# A nanobody against a Cerasicoccus winged helix-turn-helix regulator

The starting design is a nanobody (VHH) that sits across helices and a neighbouring loop of a winged helix-turn-helix transcriptional regulator from Cerasicoccus. All structures and binding outcomes here are computed, and none has been measured.

Target sequence: MEQAARSAPPPITIDPLQEQCGVRAALDVVRGRWKPFIMYELHMRRCRYSELQAAIPQVSAQALTKQLRELEHDGVVKRTVIDDSPVRVVYELTEFGWTLGDILDRLEEWGNDFLKRRNPGHQSQVCE

Starting nanobody: EVQLVESGGGLVQAGGSLRLSCVASGIDIITRAIAWYRQPPGNERDWVATIYGSKILYADSVKGRFTVSRDNAKNTLYLQMNSLEPEDTATYYCWDLRIDIWGQGTLVTVSS

A model of the two together, with the target as the first chain:
């Protein structure tokens, strides 16, 4: 349901950067069990909410909604109204989100090598 | 200036095959998420497949029948379409997701 009445979101208590380095700031943006999977799907296509849910069947609706909202707040993801027949609302990456995607690609490569070093039977899959 | 130009469409009988090309200029396709979309007559554009780096993702309706590949030296993306069905009749487009640039499209008609 994309038209829920807007109640005040939970307070976001973020001390911006707290004198932390840019690496910590970047990690905070992608902190969340499902954000890498959301980013992957949006890297490949624009998605309606239901398409993201179907692509990540393990995620609860509450977690998906929360993590999409966080990515929107951080300027990585946006909702776009597609004036089709019928009108559709899709999620997609912002230009800033595409720059983060480039970084996540490199992180995925490193992570796959890490997993191979620990588990020789490692199964190469989209971020799980 | 960025351009994507599709070609290779045509009329084919059900069960047949076609290979579509998408030639890019102004961008290097190896660094881009490039998608194939199709628009059946009177309908919305539907996602078909996307290639980005070493990752390829297909819509369920085309898995096992369609294959995406690219020739980096020619800056060209291909869509090999096998076991074509009348439901595959559409104008096929390639699209750069990041800069929102579409090609002109190439028409594929599959007769029964």
């Amino acid at each position: 349901m994309e038209q829920a009445a807007r109640s005040a979101p939970p307070p976001i208590t973020i001390d911006p950067l707290q004198e932390q380095c840019g690496v910590r700031a970047a990690l905070d943006v992608v902190r969340g069990r499902w954000k890498p999977f959301i980013m992957y799907e949006l890297h490949m296509r624009r998605c309606r909410y239901s398409e993201l849910q179907a692509a990540i069947p393990q995620v609860s609706a509450q977690a998906l909604t929360k993590q999409l909202r966080e990515l929107e707040h951080d300027g990585v993801v946006k909702r776009t109204v597609i004036d089709d027949s019928p009108v559709r609302v899709v999620y997609e990456l912002t230009e800033f989100g595409w720059t983060l995607g480039d970084i996540l690609d490199r992180l995925e490569e490193w992570g796959n090598d890490f997993l191979k070093r620990r588990n020789p039977g490692h199964q190469s899959q989209v971020c799980e | 200036e960025v351009q994507l130009v599709e070609s290779g469409g045509g009329l084919v009988q059900a069960g047949g095959s076609l290979r579509l090309s998408c030639v890019a200029s102004g961008i290097d396709i190896i660094t881009r998420a490039i998608a194939w979309y199709r628009q059946p007559p009177g309908n919305e554009r539907d996602w078909v497949a996307t290639i980005y780096g070493s990752k390829i993702l297909y819509a369920d309706s085309v898995k096992g029948r369609f294959t995406v590949s690219r020739d980096n030296a020619k800056n060209t993306l291909y869509l090999q379409m096998n076991s074509l069905e009348p439901e595959d009749t559409a104008t096929y487009y390639c699209w750069d997701l990041r800069i929102d640039i579409w090609g002109q499209g190439t028409l594929v008609t599959v007769s029964s």

Numbering is sequential along each chain and follows no antibody scheme. In CDR2, Thr50 and Leu57 rest against target Met44, Tyr52 lies on target His43, and Lys55 pairs with target Asp105 and Glu108. In CDR3, Leu97 and Arg98 meet target Trp98, as does Ala33 of CDR1. Binder Trp47 and Trp95 lie against target Arg45 and Arg46, respectively.

## The CDRs around target Trp98 and the acidic helix

Introducing Ile56Asp+Arg98Phe is predicted to lower binding sharply. Binder Ile56 only grazes target Met44, but Arg98 forms salt bridges with target Glu95 and Asp102, which phenylalanine cannot make. The variant has no reliable modelled placement. Losing a positive charge and adding a negative one near an acidic surface is a plausible cause, though the two effects cannot be separated.

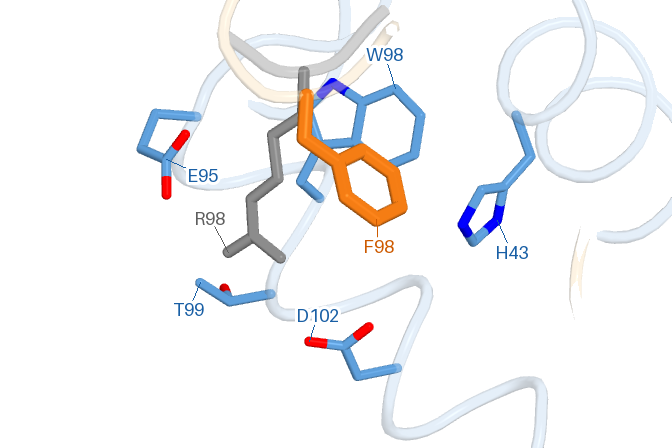
Arg98Phe laid onto the earlier pose near target Glu95, Trp98 and Asp102, with the old side chain gray, the new one orange and target residues blue. Here and below, any dashes link polar atoms that lie close in one sampled model; the text counts only contacts that most of the models share.

Predicted binding with Ala33Leu+Tyr52Ser worsens. Leucine keeps the contact with target Trp98 and adds His43. Serine touches target Met44 but gives up the tyrosine's packing on His43 and its hydrogen bonds to Asp102 and Asp105. Binder Leu97 also loses target Met44, and these losses probably outweigh the gains.

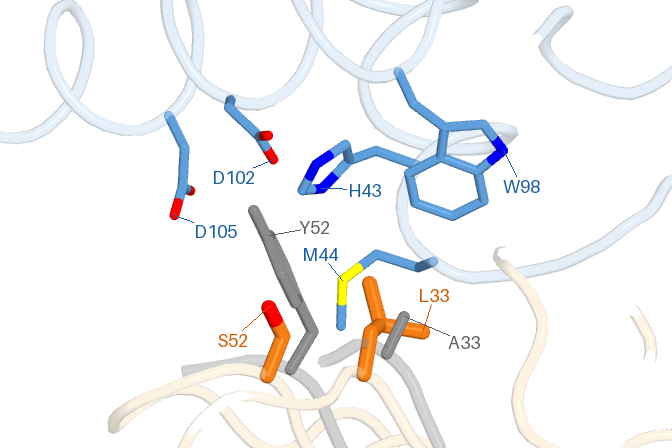
Tyr52Ser and Ala33Leu with target His43, Met44, Trp98, Asp102 and Asp105.

The binder is changed by Ala33Ser, with no net effect on computed binding. Serine stays against target Trp98 and adds a hydrogen bond to the backbone of target His43, which may only repay the cost of taking a hydroxyl out of water. Ala33 is retained.

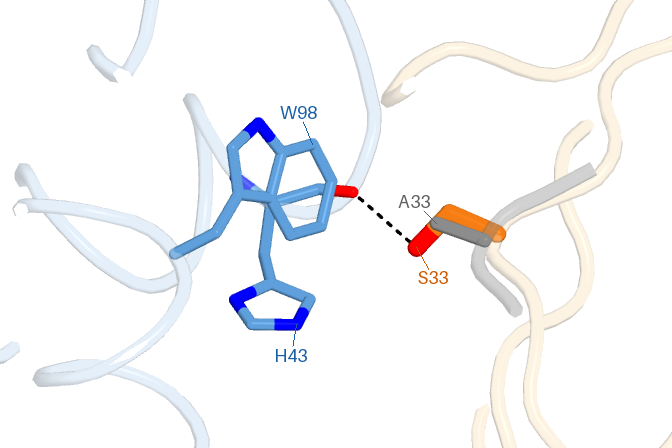
Ala33Ser beside target His43 and Trp98.

In the Lys55Val+Ile56Tyr variant, modelled recognition is far poorer than in the working design. Binder Lys55 lies on target Tyr40 and bridges to Asp105 and Glu108, a pairing that short, uncharged valine cannot replace. Tyrosine adds bulk at the edge of the interface. No dependable complex emerges to show which change matters more.

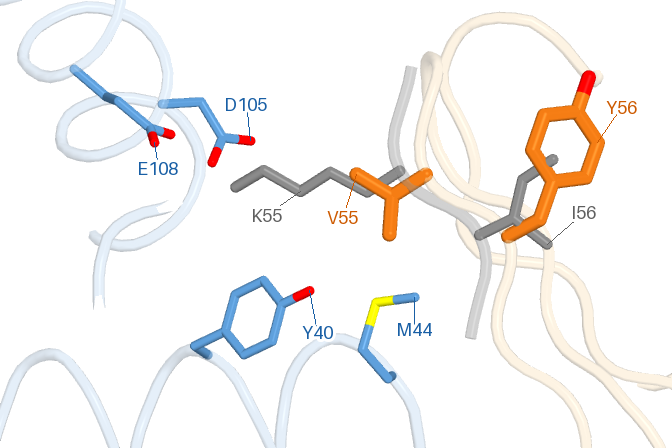
Lys55Val and Ile56Tyr with target Tyr40, Met44, Asp105 and Glu108.

## The surface around target Met44

Introducing Thr50Ile is expected to lower binding greatly. Binder Thr50 both packs against target Met44 and hydrogen-bonds to its backbone. Isoleucine keeps the branched shape but is larger and lacks the hydroxyl, and either difference could explain why the nanobody finds no convincing position.

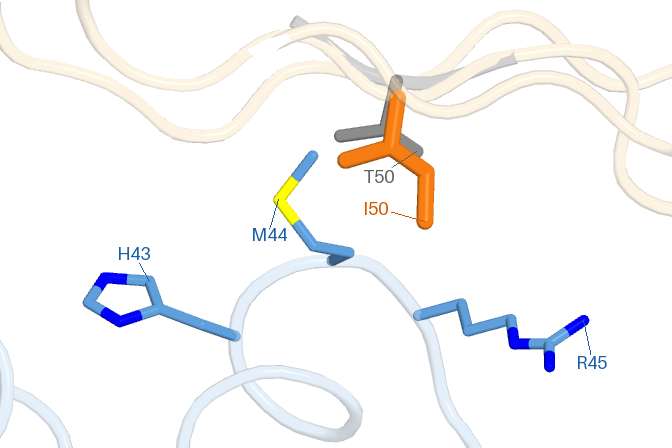
Thr50Ile laid onto the earlier pose beside target His43, Met44 and Arg45.

Computed binding with Leu97Trp worsens severely. Binder Leu97 fits among target Met44, Arg45 and Trp98. A rigid double ring may be too large for that space, although the variant's placement is too uncertain to show a clash.

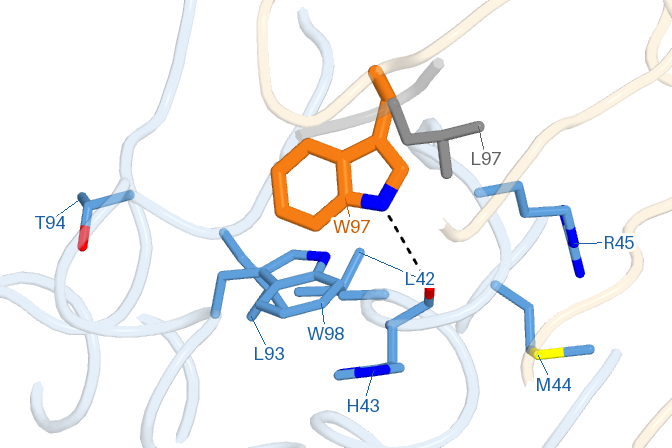
Leu97Trp among target residues including Met44, Arg45 and Trp98.

The next design carries Thr50Ile+Trp95Ala, and a large predicted impairment follows. It again removes the hydroxyl that bonds to target Met44, and also strips away the ring lying on target Arg46. No trustworthy pose results. Because Thr50Ile alone does similar damage, the cost of Trp95Ala remains unknown.

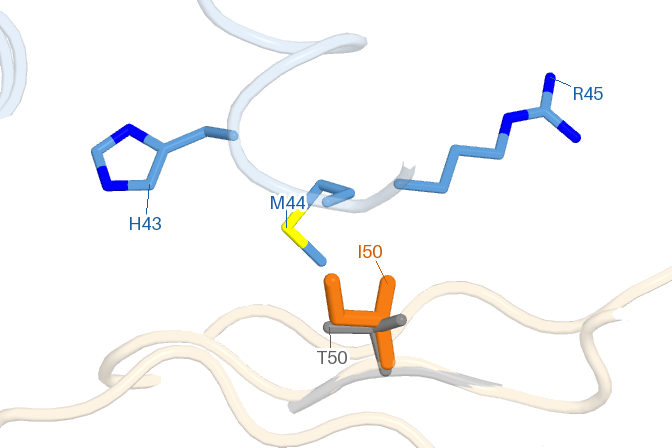
Thr50Ile from the double mutant, laid onto the earlier pose near target His43, Met44 and Arg45.

In the Leu57Lys variant, predicted recognition improves over the working design. Lysine preserves the leucine's contact with target Met44 and adds a salt bridge to target Glu41. Its hydrocarbon stem seems to stand in for leucine while its charged tip reaches a new partner. This becomes the working design.

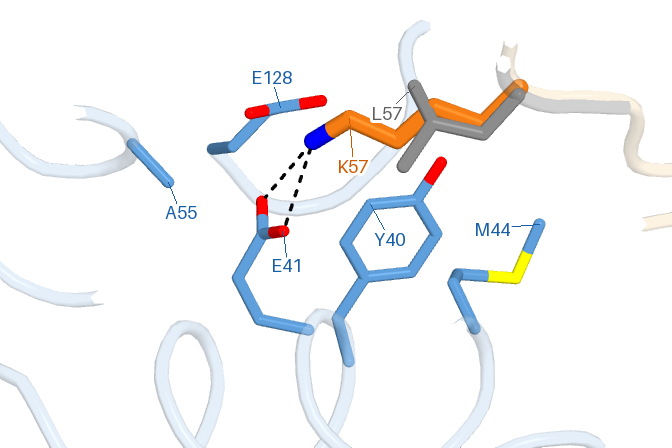
Leu57Lys with target Tyr40, Glu41, Met44 and Glu128.

Introducing Thr50Asn is predicted to lower binding steeply, and the complex is no longer well defined. Asparagine can form hydrogen bonds, so polarity alone appears insufficient. Its longer, flat amide probably cannot match the way threonine meets both the backbone and the surface of target Met44.

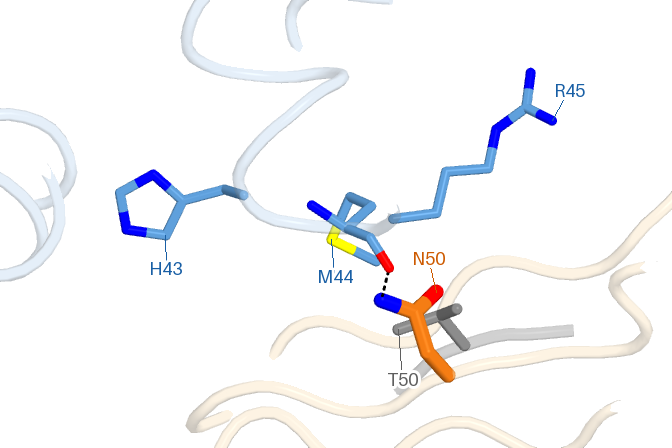
Thr50Asn beside target His43, Met44 and Arg45.

Modelled binding with Lys57Arg+Arg98Ser worsens. Binder Arg57 keeps target Glu41 and Met44 and gains a salt bridge to Glu128. Binder Ser98 still touches target Trp98, but the bridges to Glu95 and Asp102 are gone. The loss in CDR3 likely exceeds any gain in CDR2, though neither mutation is tested alone.

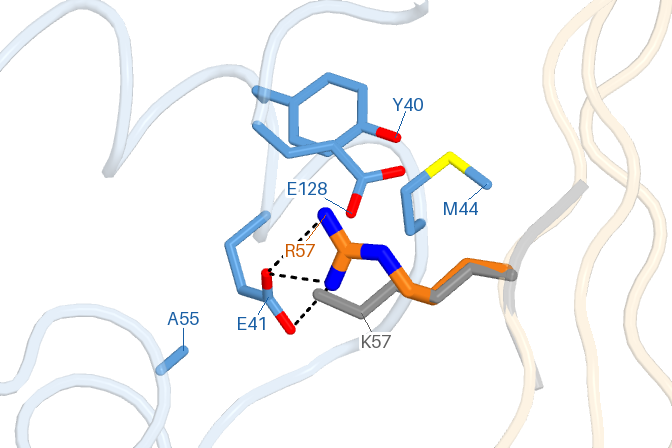
Lys57Arg with target Tyr40, Glu41, Met44 and Glu128.

The binder is changed by Thr50Met, and computed binding is heavily impaired. Methionine is flexible, but it is longer than threonine and has no hydroxyl for the backbone of target Met44. The lack of a credible pose suggests that hydrophobic bulk is no substitute.

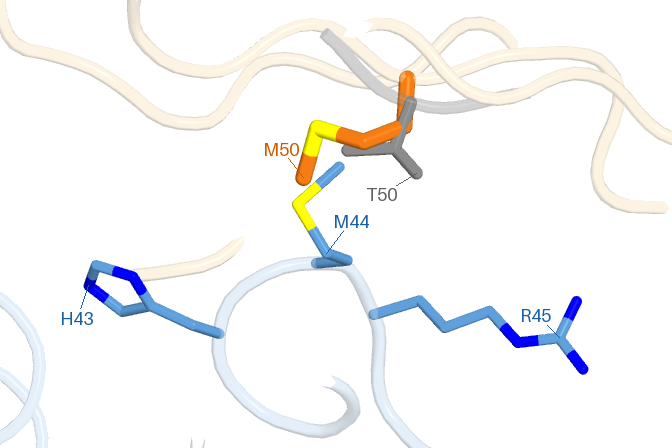
Thr50Met beside target His43, Met44 and Arg45.

## CDR2 and CDR3 between target His43 and the acidic helix

In the Leu97Tyr variant, predicted recognition about equals that of the working design. Tyrosine keeps the leucine's partners, adds target Leu42, His43, Arg46 and Glu92, and hydrogen-bonds to the backbones of target Leu42 and Leu93. Binder Lys57 also gains packing against target Glu41. The contacts do not explain why this richer network brings no benefit, and the mutation is not kept.

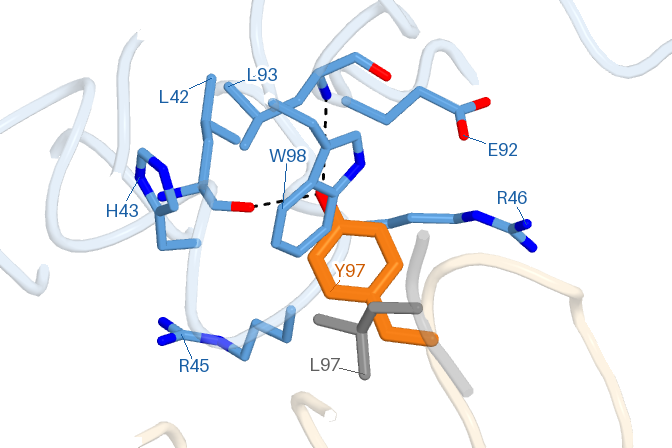
Leu97Tyr with target Leu42, His43, Arg45, Arg46, Glu92, Leu93 and Trp98.

Introducing Tyr52Arg+Leu97Met is expected to raise binding. Binder Arg52 stays on target His43, adds Met44, and replaces a hydrogen bond to Asp105 with a salt bridge. Methionine retains target Met44, Arg45 and Trp98, while binder Asp100 loses its bridge to target Arg46. The new charge pair is a plausible source of the gain, but a better methionine fit could contribute. Both mutations join Leu57Lys in the working design.

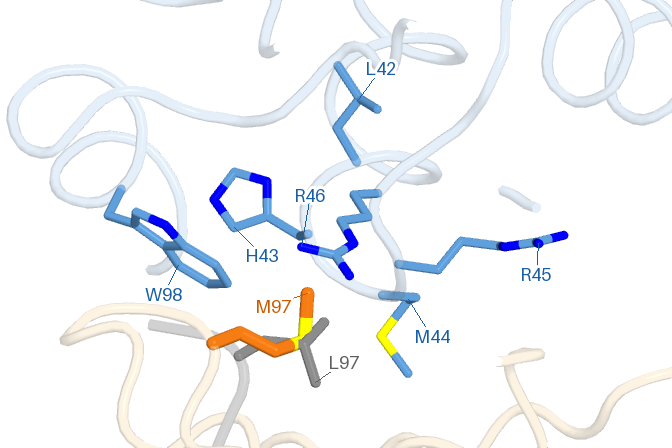
Leu97Met among target residues including Met44, Arg45 and Trp98.

Predicted binding with Arg52Tyr+Arg98Lys worsens. The restored tyrosine touches target His43 without the arginine's Asp105 bridge or Met44 contact. Binder Lys98 stays on target Trp98 but misses Glu95, the remaining salt-bridge partner of Arg98, so reach may matter as well as charge. Binder Lys55 also loses the contact it now has with target Met44.

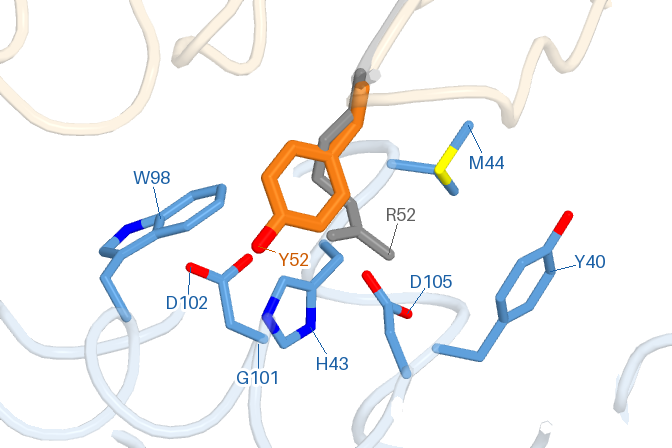
Arg52Tyr near target His43, Met44, Asp102 and Asp105.

The binder is changed by Ile56Met, with no net effect on modelled binding. Both side chains only brush target Met44, consistent with a peripheral position. The working design keeps Ile56.

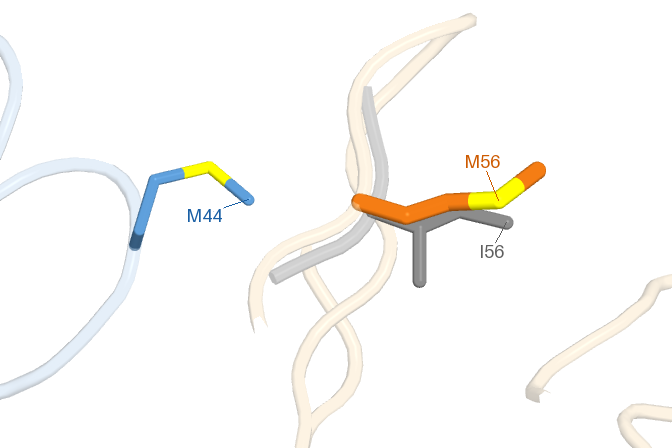
Ile56Met beside target Met44.

In the Lys55Glu+Arg98Val variant, computed recognition is poorer than in the working design. Binder Glu55 rests on target Tyr40 and Met44, but forfeits the bridges to Asp105 and Glu108 and puts a like charge near the latter. Valine keeps target Trp98 and loses Glu95. Both changes plausibly weaken the charge match with this helix.

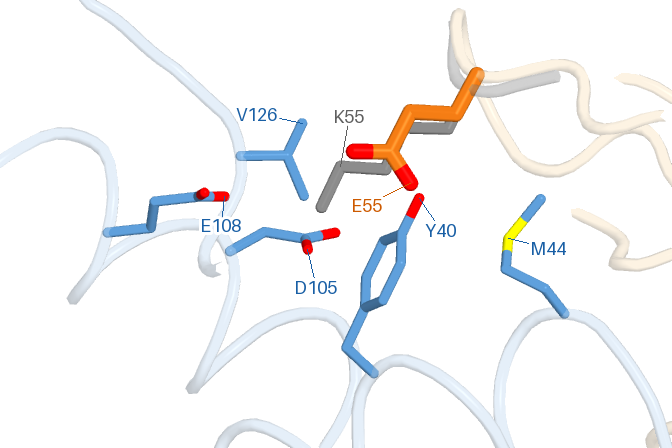
Lys55Glu with target Tyr40, Met44, Asp105 and Glu108.

Introducing Arg52Lys+Arg98Tyr is predicted to lower binding. Binder Lys52 retains target His43 and the Asp105 bridge, but neither it nor Lys55 now packs against target Met44. Binder Tyr98 lies against target Glu95 and Trp98 without a charge to offer. The lost bridge and the thinner packing may both contribute.

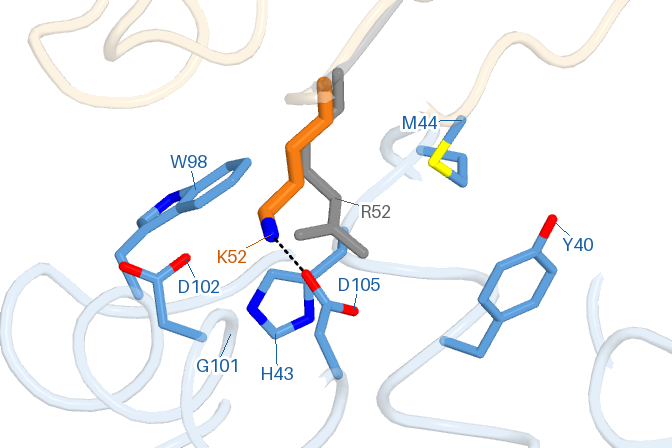
Arg52Lys near target His43, Met44, Asp102 and Asp105.

Expected binding with Met97Trp+Arg98Phe worsens greatly. Binder Trp97 keeps target Arg45 and Trp98 and reaches Arg46 and Glu92, but leaves Met44, as does binder Lys55. Phenylalanine touches target Trp98 without bridging to Glu95. The earlier Leu97Trp result suggests that tryptophan accounts for at least part of the drop.

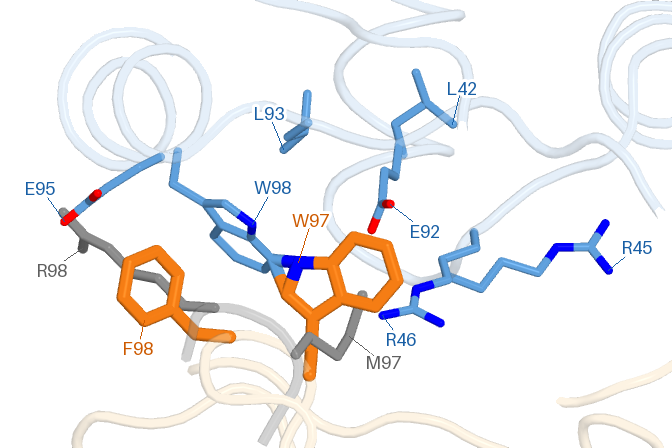
Met97Trp and Arg98Phe with target Arg45, Arg46, Glu92, Glu95 and Trp98.

The binder is changed by Thr50Glu, and severe predicted impairment follows. Glutamate puts a longer, charged group where threonine bonds to the backbone of target Met44. No reliable arrangement is found, so crowding and the cost of burying a charge remain inferences.

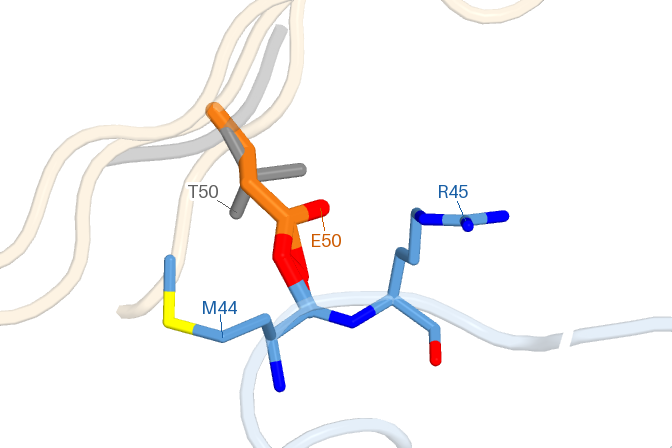
Thr50Glu beside target Met44 and Arg45.

## The whole interface

The best design carries Tyr52Arg+Leu57Lys+Leu97Met. It is predicted to bind far better than the start, with moderate confidence in the modelled interface.

Final nanobody: EVQLVESGGGLVQAGGSLRLSCVASGIDIITRAIAWYRQPPGNERDWVATIRGSKIKYADSVKGRFTVSRDNAKNTLYLQMNSLEPEDTATYYCWDMRIDIWGQGTLVTVSS

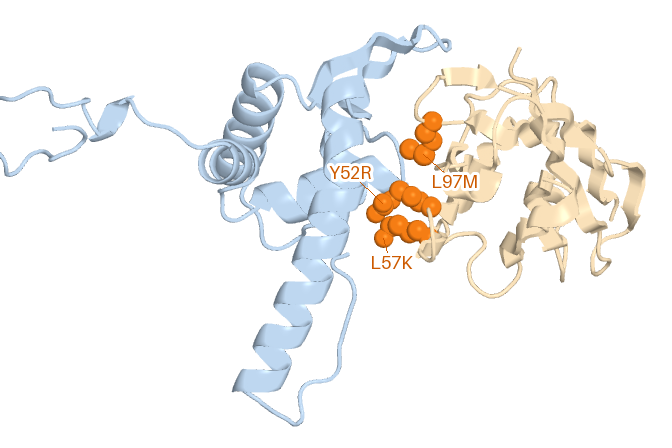
The final complex, with the target pale blue, the binder pale orange, and Tyr52Arg, Leu57Lys and Leu97Met as orange spheres.

The predictions favor close packing around target Met44 and Trp98, bordered by positive charges. Binder position 50 appears to need threonine's small size and hydroxyl, since isoleucine, asparagine, methionine and glutamate all fare far worse. Position 97 accommodates leucine, methionine or tyrosine. Serine is tolerated at 33 and methionine at 56.

The favored charges are binder Arg52 facing target Asp105, Lys55 facing Asp105 and Glu108, Lys57 facing Glu41, and Arg98 facing Glu95. Only the benefit of Lys57 is isolated by a single mutation. Every design that replaces Lys55 or Arg98 falls behind, though each also carries a second change.

The predictions argue against replacing binder Thr50, placing tryptophan at 97, or removing or reversing the positive charges along the acidic helix. Extra contacts alone, as with Ser33 and Tyr97, do not ensure better predicted binding.